A binder that lies across exposed β-strands has to satisfy a chemically mixed surface, where nonpolar side chains, charges of both signs and backbone polar groups sit close together. Covering the nonpolar parts is favorable, but each polar group stripped of water needs a new partner. Here a helical minibinder faces such a surface on a lipocalin-like domain-containing protein from Bacteroidales. All structures and outcomes come from computation, not from laboratory measurement.

Target sequence: MKKLKGITRTLVCIGVFIAVAACESTDCPINNIVYSTYGFYAATDEGESKIQVLDTLTVTAAGTDSILINRLVRGSEVELPVSYSAATDTLIFHFTDTTSRTRRDTIWIDKENIPHYESPTCPASMFHHVTAVRWTRLLVDSVSIVNPNINYNVSENFKIYFRSGN

Starting binder sequence: SEAERRLRRLDEILSEILVYLKEHPDPEALAEIRRLNRAFQLKQSKGIPIDVDFFEEAILANPVMREVYDRLQ

A model of the two together, with the target as the first chain:
Amino acid sequence: MKKLKGITRTLVCIGVFIAVAACESTDCPINNIVYSTYGFYAATDEGESKIQVLDTLTVTAAGTDSILINRLVRGSEVELPVSYSAATDTLIFHFTDTTSRTRRDTIWIDKENIPHYESPTCPASMFHHVTAVRWTRLLVDSVSIVNPNINYNVSENFKIYFRSGN
Amino acid sequence: SEAERRLRRLDEILSEILVYLKEHPDPEALAEIRRLNRAFQLKQSKGIPIDVDFFEEAILANPVMREVYDRLQ
């Protein structure tokens, strides 16, 4: 112990691990998940859309009950992570109004998962191409795919239209 | 508290800028507010402390966003 001191071996090991771990802590994305953007709109009788600002939104992933966004207030859109490798993401949107009543709609996102490599020493970032969307209709009237390509580009991928007049 | 009030105000400002730019698109400003909104939403959702000054400075650095910010004062 004292003859090695650990210091010399620690410094050599730290030097080697710093070179390798630099991709893990500094040069690699901490989060190799990309995000998709959902815009909220009120459906109109004339087919026009009006921006909808939600009171409070929580979104969970169905299988794990992971909370993706917790109690987002005043949102006219939300950024949600896309699963790394699932063929379908199942998202439960919990809409809470000003009276604290919560109602839920589920949205299913079918997708192709496309590996994207930034560096040979980092895990792949996963880009996605949306192939289909399905939804329940408690509050949601329809969901459109505006941009099916989910990558580092920050753009609206989905529009969610809520039932109007009600 | 003062910190909670500042955070609530920042949230309101970000929301209003986003709504404005969705109605009056400026592509560069719209991309920027979405980037800021994503950062804010993620930090808030994960309980990461939010640097209000950072977000306000980023807003004021963009002329279009600054104009909306000034109107909300």
């Amino acid at each position: 112990m004292k003859k090695l001191k650990g210091i010399t071996r620690t410094l050599v090991c730290i030097g080697v691990f710093i070179a390798v771990a630099a991709c893990e802590s500094t040069d690699c994305p901490i989060n190799n998940i990309v995000y998709s953007t959902y815009g909220f709109y009120a459906a109109t009788d004339e087919g026009e859309s009006k921006i909808q600002v939600l009171d409070t939104l929580t979104v969970t992933a169905a299988g794990t009950d992971s909370i993706l966004i917790n109690r987002l207030v005043r949102g006219s859109e939300v950024e949600l992570p896309v699963s790394y490798s699932a063929a379908t993401d199942t998202l439960i949107f919990h809409f809470t109004d000003t009276t604290s009543r919560t109602r839920r709609d589920t949205i299913w996102i079918d997708k192709e998962n496309i590996p994207h490599y930034e560096s040979p020493t980092c895990p792949a970032s996963m880009f996605h191409h949306v192939t289909a969307v399905r939804w329940t209709r408690l509050l949601v009237d329809s969901v459109s795919i505006v941009n099916p390509n989910i990558n580092y580009n920050v753009s609206e991928n989905f529009k969610i239209y809520f039932r109007s007049g009600n | 508290s003062e910190a909670e009030r500042r955070l609530r105000r920042l949230d309101e400002i970000l929301s209003e800028i986003l709504v404005y730019l969705k109605e009056h698109p400026d592509p560069e400003a719209l991309a920027e507010i979405r980037r800021l909104n994503r950062a804010f939403q993620l930090k808030q959702s994960k309980g990461i402390p939010i640097d209000v000054d950072f977000f306000e400075e980023a807003i004021l650095a963009n002329p279009v966003m600054r104009e909306v910010y000034d109107r909300l004062q």

Each variant is built from, and compared with, the best design so far, called the parent.

## Variant 1: Arg38→Pro, Gln44→Phe

On binder helix 2, Arg38 rests against target Tyr35 and forms a salt bridge with target Glu79, while Gln44 grazes target Leu72. The variant greatly underperforms the parent in silico, and no reliable binding arrangement emerges. Proline removes the charge and tends to break helices, making it a plausible cause, although Phe44 may contribute.

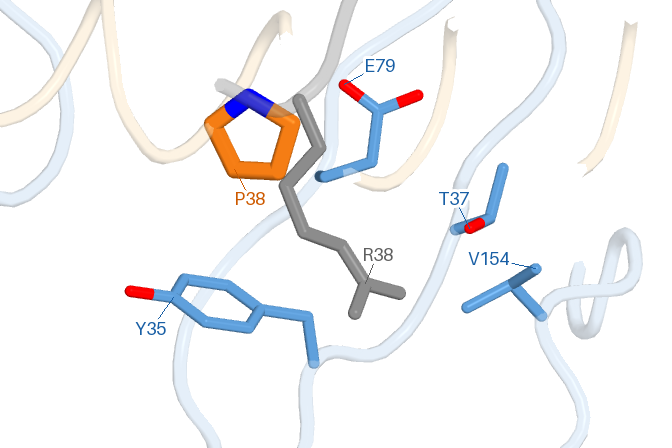
Arg38→Pro near target Tyr35 and Glu79, with the old side chain gray, the new one orange and target residues blue. These views use one predicted model apiece and draw its polar contacts as dashes; some don't hold up in repeat predictions, and the text doesn't count them.

## Variant 2: Arg34→Leu, Gln44→Ser

Arg34, also on helix 2, pairs with target Glu77 and touches target Val154; Gln44 lies at the fringe of the interface. In silico, the variant underperforms by a wide margin. Its placement is uncertain, perhaps because leucine offers the glutamate no polar partner.

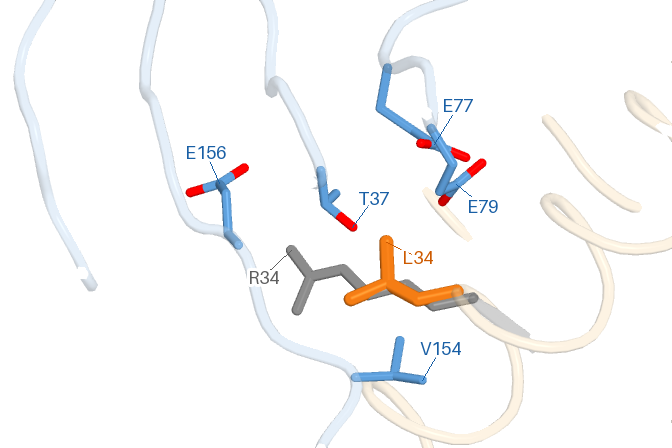
Arg34→Leu near target Glu77 and Val154.

## Variant 3: Val19→Ile, Arg34→His, Ser45→Gly

Val19 on binder helix 1 contacts target Ile51, and Arg34 pairs with target Glu77. Ser45 touches target Ile69 and hydrogen-bonds to the backbone of target Asn70. This combination outperforms the parent in silico and replaces it.

The binder shifts: Ile19 meets target Val53, His34 hydrogen-bonds to target Glu77, and Gly45 makes only glancing contact. Binder Asp11 and Ser15 gain hydrogen bonds to the backbone of target Val73, Ser15 giving up its bond to the neighboring Arg74. The new seating may fit the strands better, but no single substitution can be credited.

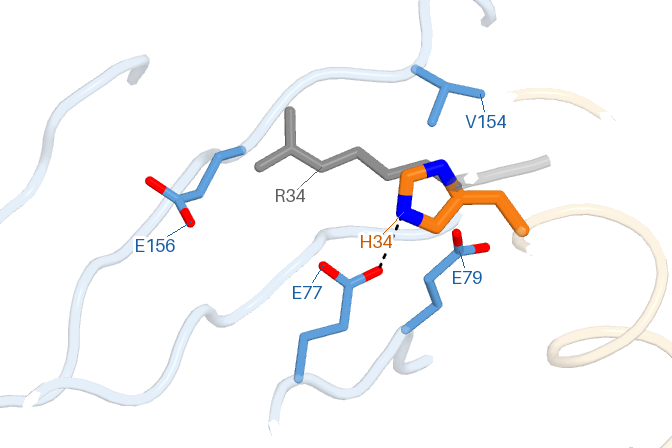
Arg34→His near target Glu77 and Glu79.

## Variant 4: Asp11→Leu, Arg38→Glu, Gln41→Ser

Asp11 bonds to the backbone of target Val73, Arg38 pairs with target Glu79, and Gln41 lies against target Ile69 and Leu72. The variant underperforms severely in silico, with no dependable model of the complex. Repulsion between Glu38 and target Glu79 is one possible cause.

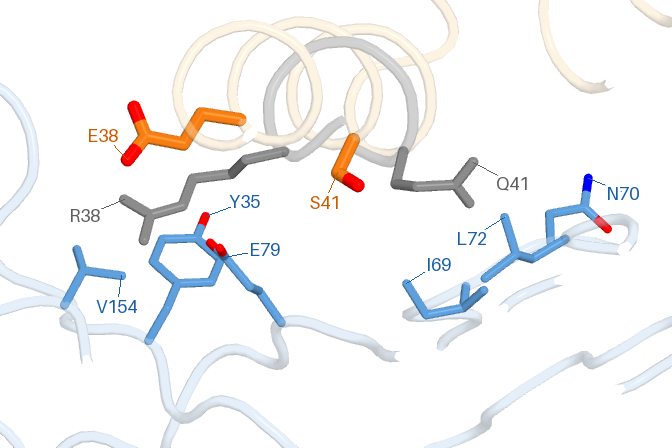
Arg38→Glu and Gln41→Ser, overlaid on the parent's pose, near target Ile69, Leu72 and Glu79.

## Variant 5: Ser15→Gly, Lys43→Ala, Gly45→Ala

Ser15 bonds to the backbone of target Val73 and touches target Arg74. Lys43 has no lasting contact, and Gly45 skims target Ile67 and Asn70. Together, the substitutions underperform heavily in silico and leave the binding geometry unresolved. Glycine at position 15 lacks the hydroxyl and may also loosen the helix.

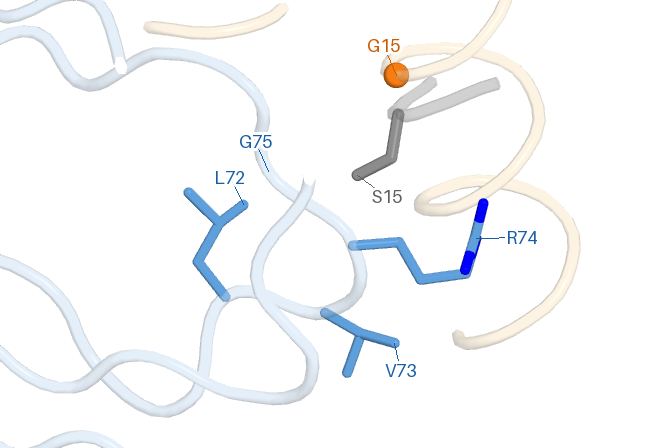
Ser15→Gly near target Val73 and Arg74.

## Variant 6: Glu12→Arg, His34→Lys

Glu12 on helix 1 only brushes target Val73, while His34 hydrogen-bonds to target Glu77. In silico the pair outperforms the parent, and both substitutions are carried forward.

Lys34 makes a salt bridge with target Glu77, and its dependable positive charge probably suits that carboxylate better than a mostly neutral histidine. Arg12 lies against target Val73 and Arg74, where packing may offset the closeness of like charges. Elsewhere, binder Lys22 gains a hydrogen bond to target Ser76, and binder Leu42 reaches target Tyr35. Either substitution, or both, could account for the gain.

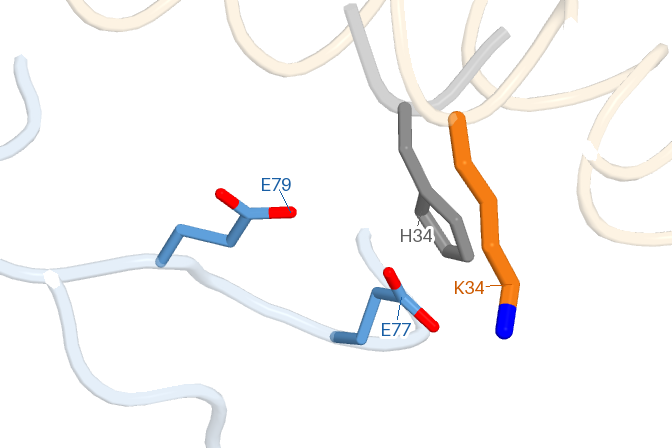
His34→Lys near target Glu77 and Glu79.

## Variant 7: Ile19→Arg, Gln44→Phe

Ile19 nestles against target Val53 and Arg74; Gln44 scarcely reaches target Asn70. The variant strongly underperforms in silico and cannot be placed with confidence. Arginine would bring bulk and positive charge to a nonpolar contact beside another arginine, a likely mismatch.

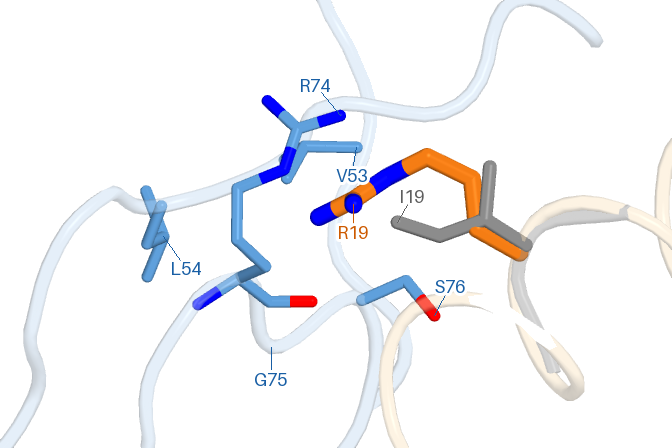
Ile19→Arg, overlaid on the parent's pose, near target Val53 and Arg74.

## Variant 8: Arg12→Trp, Lys22→His, Gln41→Tyr

Arg12 contacts target Val73 and Arg74, and Gln41 contacts target Leu72. Lys22 on helix 1 touches target Ile51, hydrogen-bonds to target Ser76 and pairs with target Glu77. This set underperforms markedly in silico, yielding no trustworthy complex. Rigid rings may be unable to follow the paths of the flexible side chains they replace.

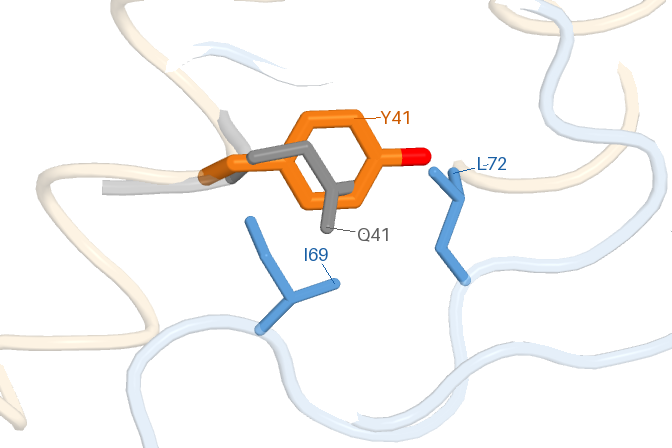
Gln41→Tyr, overlaid on the parent's pose, near target Ile69 and Leu72.

## Variant 9: Arg12→Tyr, Ile19→Thr, Lys22→His

Arg12 and Ile19 both touch target Arg74, Ile19 also covers target Val53, and Lys22 links target Ser76 and Glu77. The parent far outperforms this variant in silico. No clear orientation is predicted, possibly because threonine supplies less nonpolar surface and histidine lacks lysine's reach and charge.

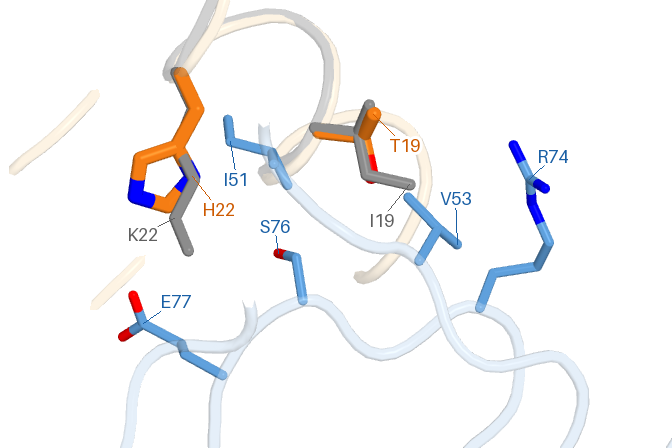
Lys22→His and Ile19→Thr, overlaid on the parent's pose, near target Val53, Ser76 and Glu77.

## Variant 10: Ile19→Asp

Only Ile19, the binder's contact with target Val53 and Arg74, changes here. The substitution underperforms drastically in silico and is enough by itself to make the placement unreliable. Although aspartate could in principle pair with the arginine, losing nonpolar packing and dehydrating a carboxylate beside the valine probably cost more.

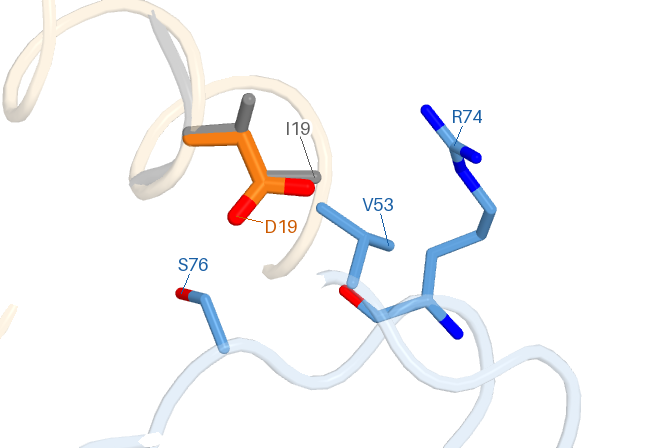
Ile19→Asp, overlaid on the parent's pose, near target Val53 and Arg74.

## Variant 11: Leu18→Phe, Lys22→Glu, Gln41→Ala

Leu18 leans on target Glu77, Lys22 forms a salt bridge with the same residue, and Gln41 touches target Leu72. In silico, the variant greatly underperforms, with no settled binding mode. Reversing the charge at position 22 likely turns attraction into repulsion, though the other substitutions may add to the loss.

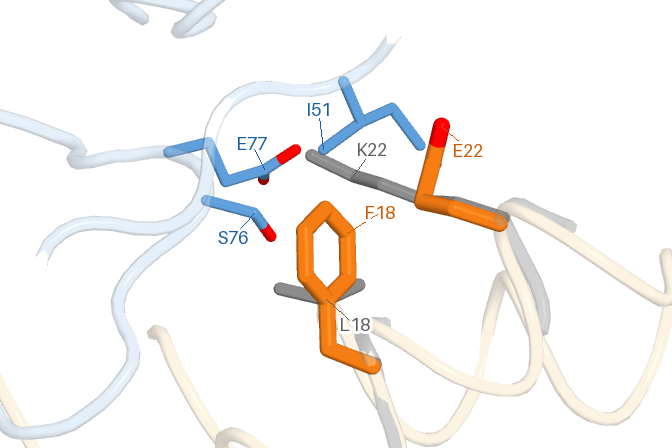
Leu18→Phe and Lys22→Glu, overlaid on the parent's pose, near target Ile51, Ser76 and Glu77.

## Variant 12: Asp11→Ala, Glu16→Leu, Leu18→Glu

Along helix 1, Asp11 touches target Leu72 and Val73, Glu16 pairs with target Arg74, and Leu18 meets target Glu77. The variant underperforms sharply in silico. Its contacts cannot be assigned, but it removes a salt bridge and would set one glutamate against another, both plausible penalties.

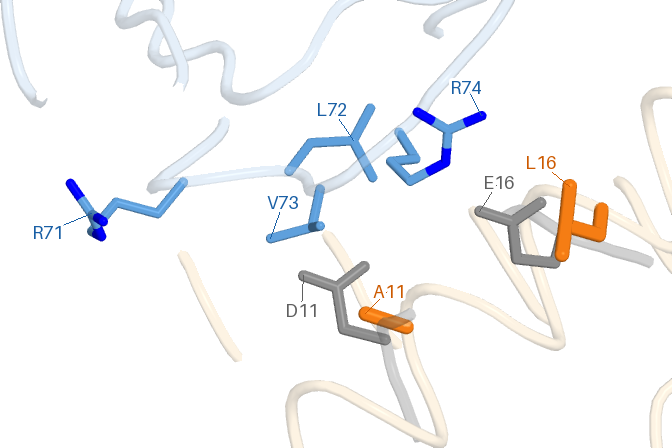
Asp11→Ala and Glu16→Leu near target Leu72, Val73 and Arg74.

## Variant 13: Arg12→Val, Glu16→Asp, Ile19→Val

Arg12, Glu16 and Ile19 all engage target Arg74, and each is exchanged for a smaller residue. The result underperforms the parent in silico by a large margin.

Most contacts survive: Val12 touches target Val73 and Arg74, and Asp16 keeps the salt bridge. Val19 retains target Val53 but no longer reaches the arginine. Looser packing may matter, but the contacts do not explain so large a loss.

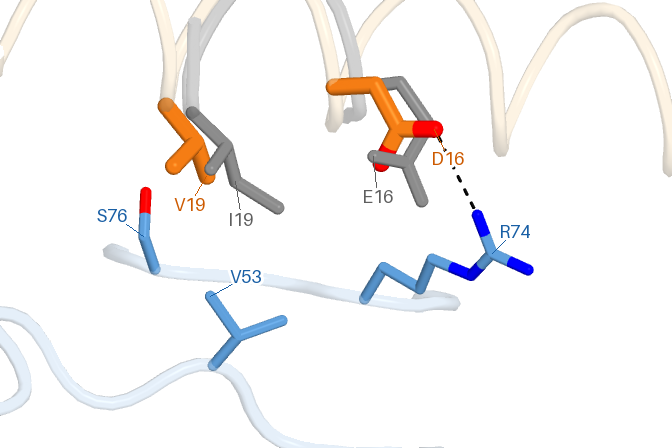
Ile19→Val and Glu16→Asp near target Val53 and Arg74.

## Variant 14: Leu42→Met, Lys46→Met

On helix 2, Leu42 rests on target Tyr35, while Lys46 has no consistent partner. The variant performs about level with the parent in silico, so the parent stays. Met42 keeps the tyrosine contact and Met46 adds none, suggesting that the ring accepts more than one nonpolar partner.

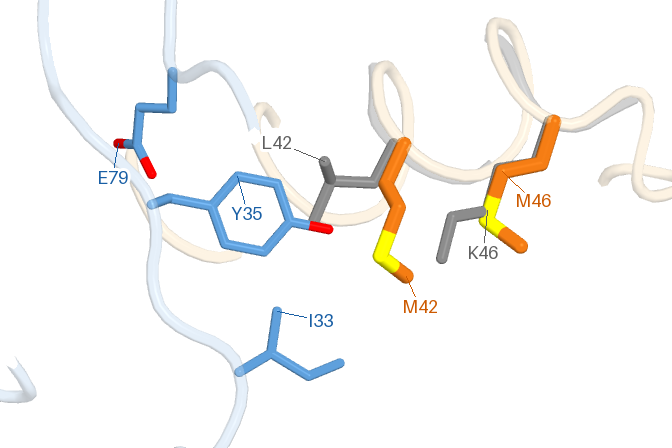
Leu42→Met and Lys46→Met near target Ile33 and Tyr35.

## Variant 15: Arg12→Gln, Ser15→Thr, Lys22→Leu

Arg12 and Ser15 engage target Val73 and Arg74, while Lys22 bonds to target Ser76 and Glu77. This variant underperforms severely in silico and has no well-defined position on the target. Leucine cannot make lysine's polar bonds, and threonine's extra methyl group may crowd the target backbone.

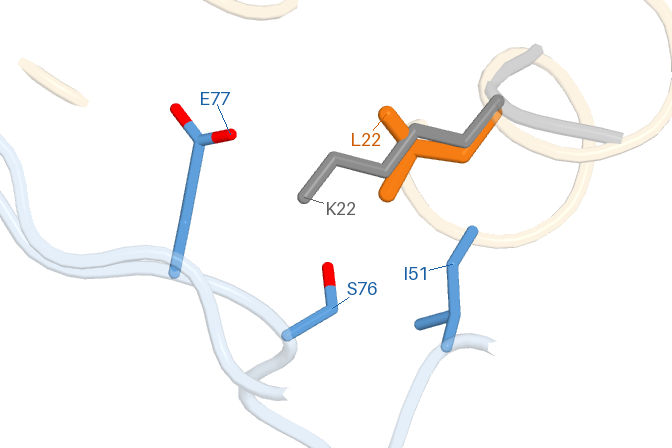
Lys22→Leu, overlaid on the parent's pose, near target Ile51, Ser76 and Glu77.

## Variant 16: Leu42→Ile

Leu42, which lies against target Tyr35, is exchanged for its β-branched isomer. The variant outperforms in silico and becomes the parent.

Ile42 keeps the tyrosine contact, and the differences appear elsewhere. Binder Arg38 reaches target Val154, while binder Gln41 trades target Leu72 for Ile69 and bonds to the backbone of target Glu77. Binder Asp11 and Lys22 lose some packing. The altered branching may let helix 2 settle more favorably against the strands.

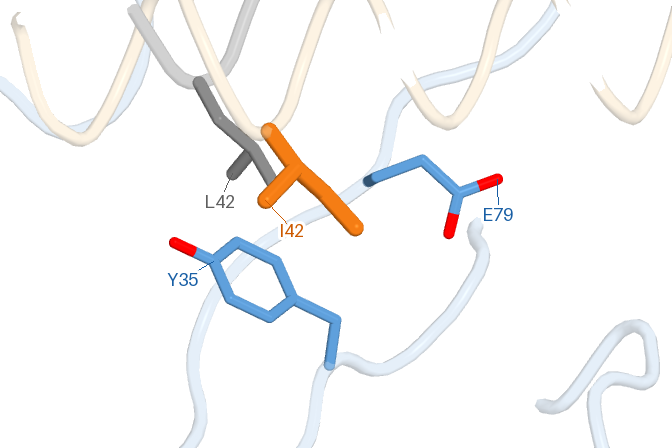
Leu42→Ile near target Tyr35 and Glu79.

## Variant 17: Lys22→Gln

Lys22 touches target Ile51, hydrogen-bonds to target Ser76 and forms a salt bridge with target Glu77. With this substitution alone, the design underperforms heavily in silico, and its placement becomes doubtful. Since glutamine can still donate hydrogen bonds, lysine's charge and length are probably what is missing.

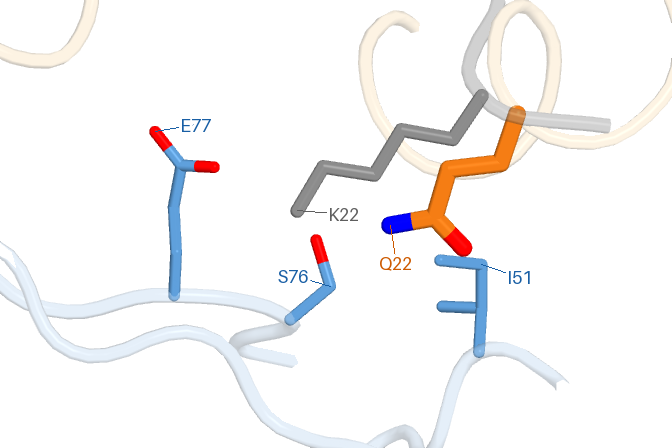
Lys22→Gln, overlaid on the parent's pose, near target Ile51, Ser76 and Glu77.

## Variant 18: Arg12→Leu

Arg12 lies against target Arg74 despite their shared positive charge. In silico, the variant underperforms the parent. Leu12 preserves that contact and helix 1 gains others, but binder Arg38 loses target Val154, and binder Gln41 loses target Val78 and the Glu77 backbone. Removing an apparent repulsion thus seems to come at the expense of helix 2.

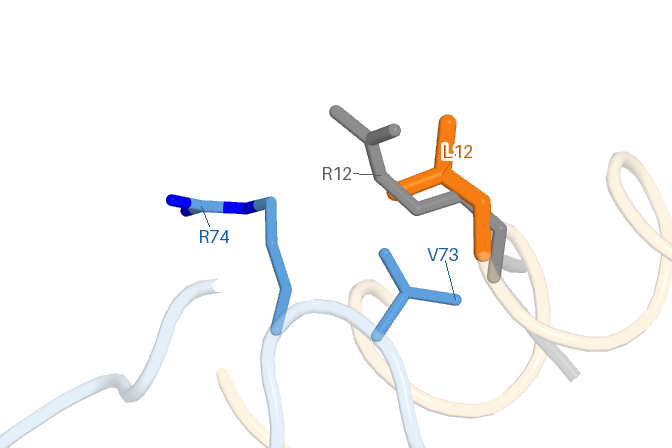
Arg12→Leu near target Val73 and Arg74.

## Variant 19: Arg12→Ala, Val52→Leu

Arg12 contacts target Arg74, whereas Val52 on binder helix 3 has no stable target contact. The pair greatly underperforms in silico. Ala12 only grazes target Val73, and binder Gln41 again loses its bond to the backbone of target Glu77. Alanine is probably too short to pack here, although Leu52 may also disturb the binder's fold.

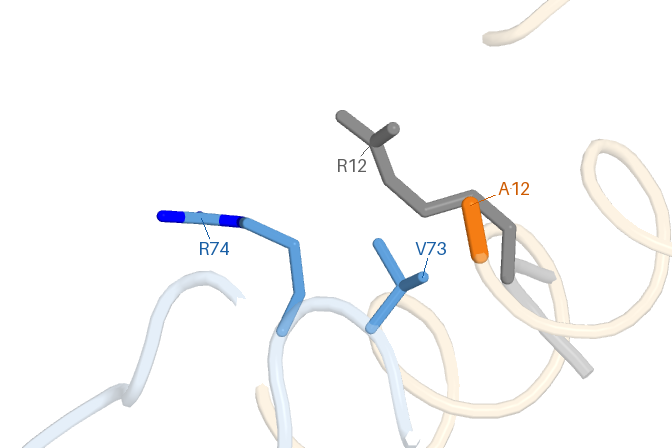
Arg12→Ala near target Val73 and Arg74.

## What the predictions favor

The best design is variant 16, which far outperforms the starting binder in silico and has a confidently predicted interface. It carries Glu12→Arg, Val19→Ile, Arg34→Lys, Leu42→Ile and Ser45→Gly.

Final binder sequence: SEAERRLRRLDRILSEILIYLKEHPDPEALAEIKRLNRAFQIKQGKGIPIDVDFFEEAILANPVMREVYDRLQ

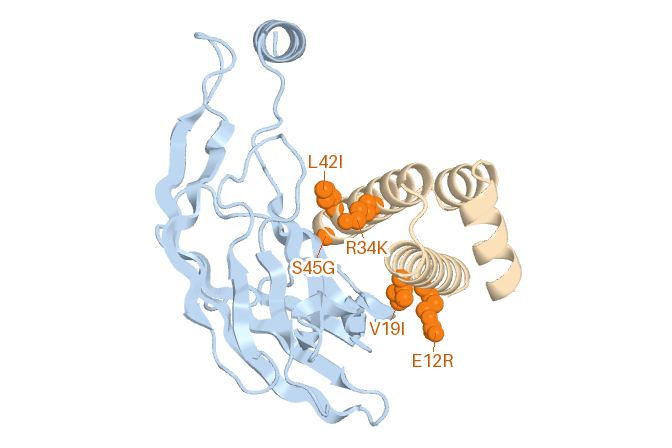
The final complex, with the target pale blue, the binder pale orange and side chains that differ from the start as orange spheres.

On binder helix 1, single substitutions give the clearest guidance. The predictions favor nonpolar isoleucine at position 19, against target Val53 and Arg74, and lysine at 22, reaching target Ser76 and Glu77. At 12 they prefer arginine to leucine, despite the neighboring positive charge. Ser15 bonding to the target backbone, Glu16 pairing with target Arg74 and Leu18 covering target Glu77 complete this face, though each is tested only in combination.

On binder helix 2, the favored design has positive side chains at 34 and 38 for target Glu77 and Glu79, glutamine at 41 for the backbone of those same residues, and an aliphatic side chain at 42, preferably isoleucine, for target Tyr35.

The predictions argue against charge at position 19 and against neutral or acidic residues at 22. Less directly, they also disfavor acids facing the target's glutamates, proline within helix 2, and shortened side chains around target Arg74.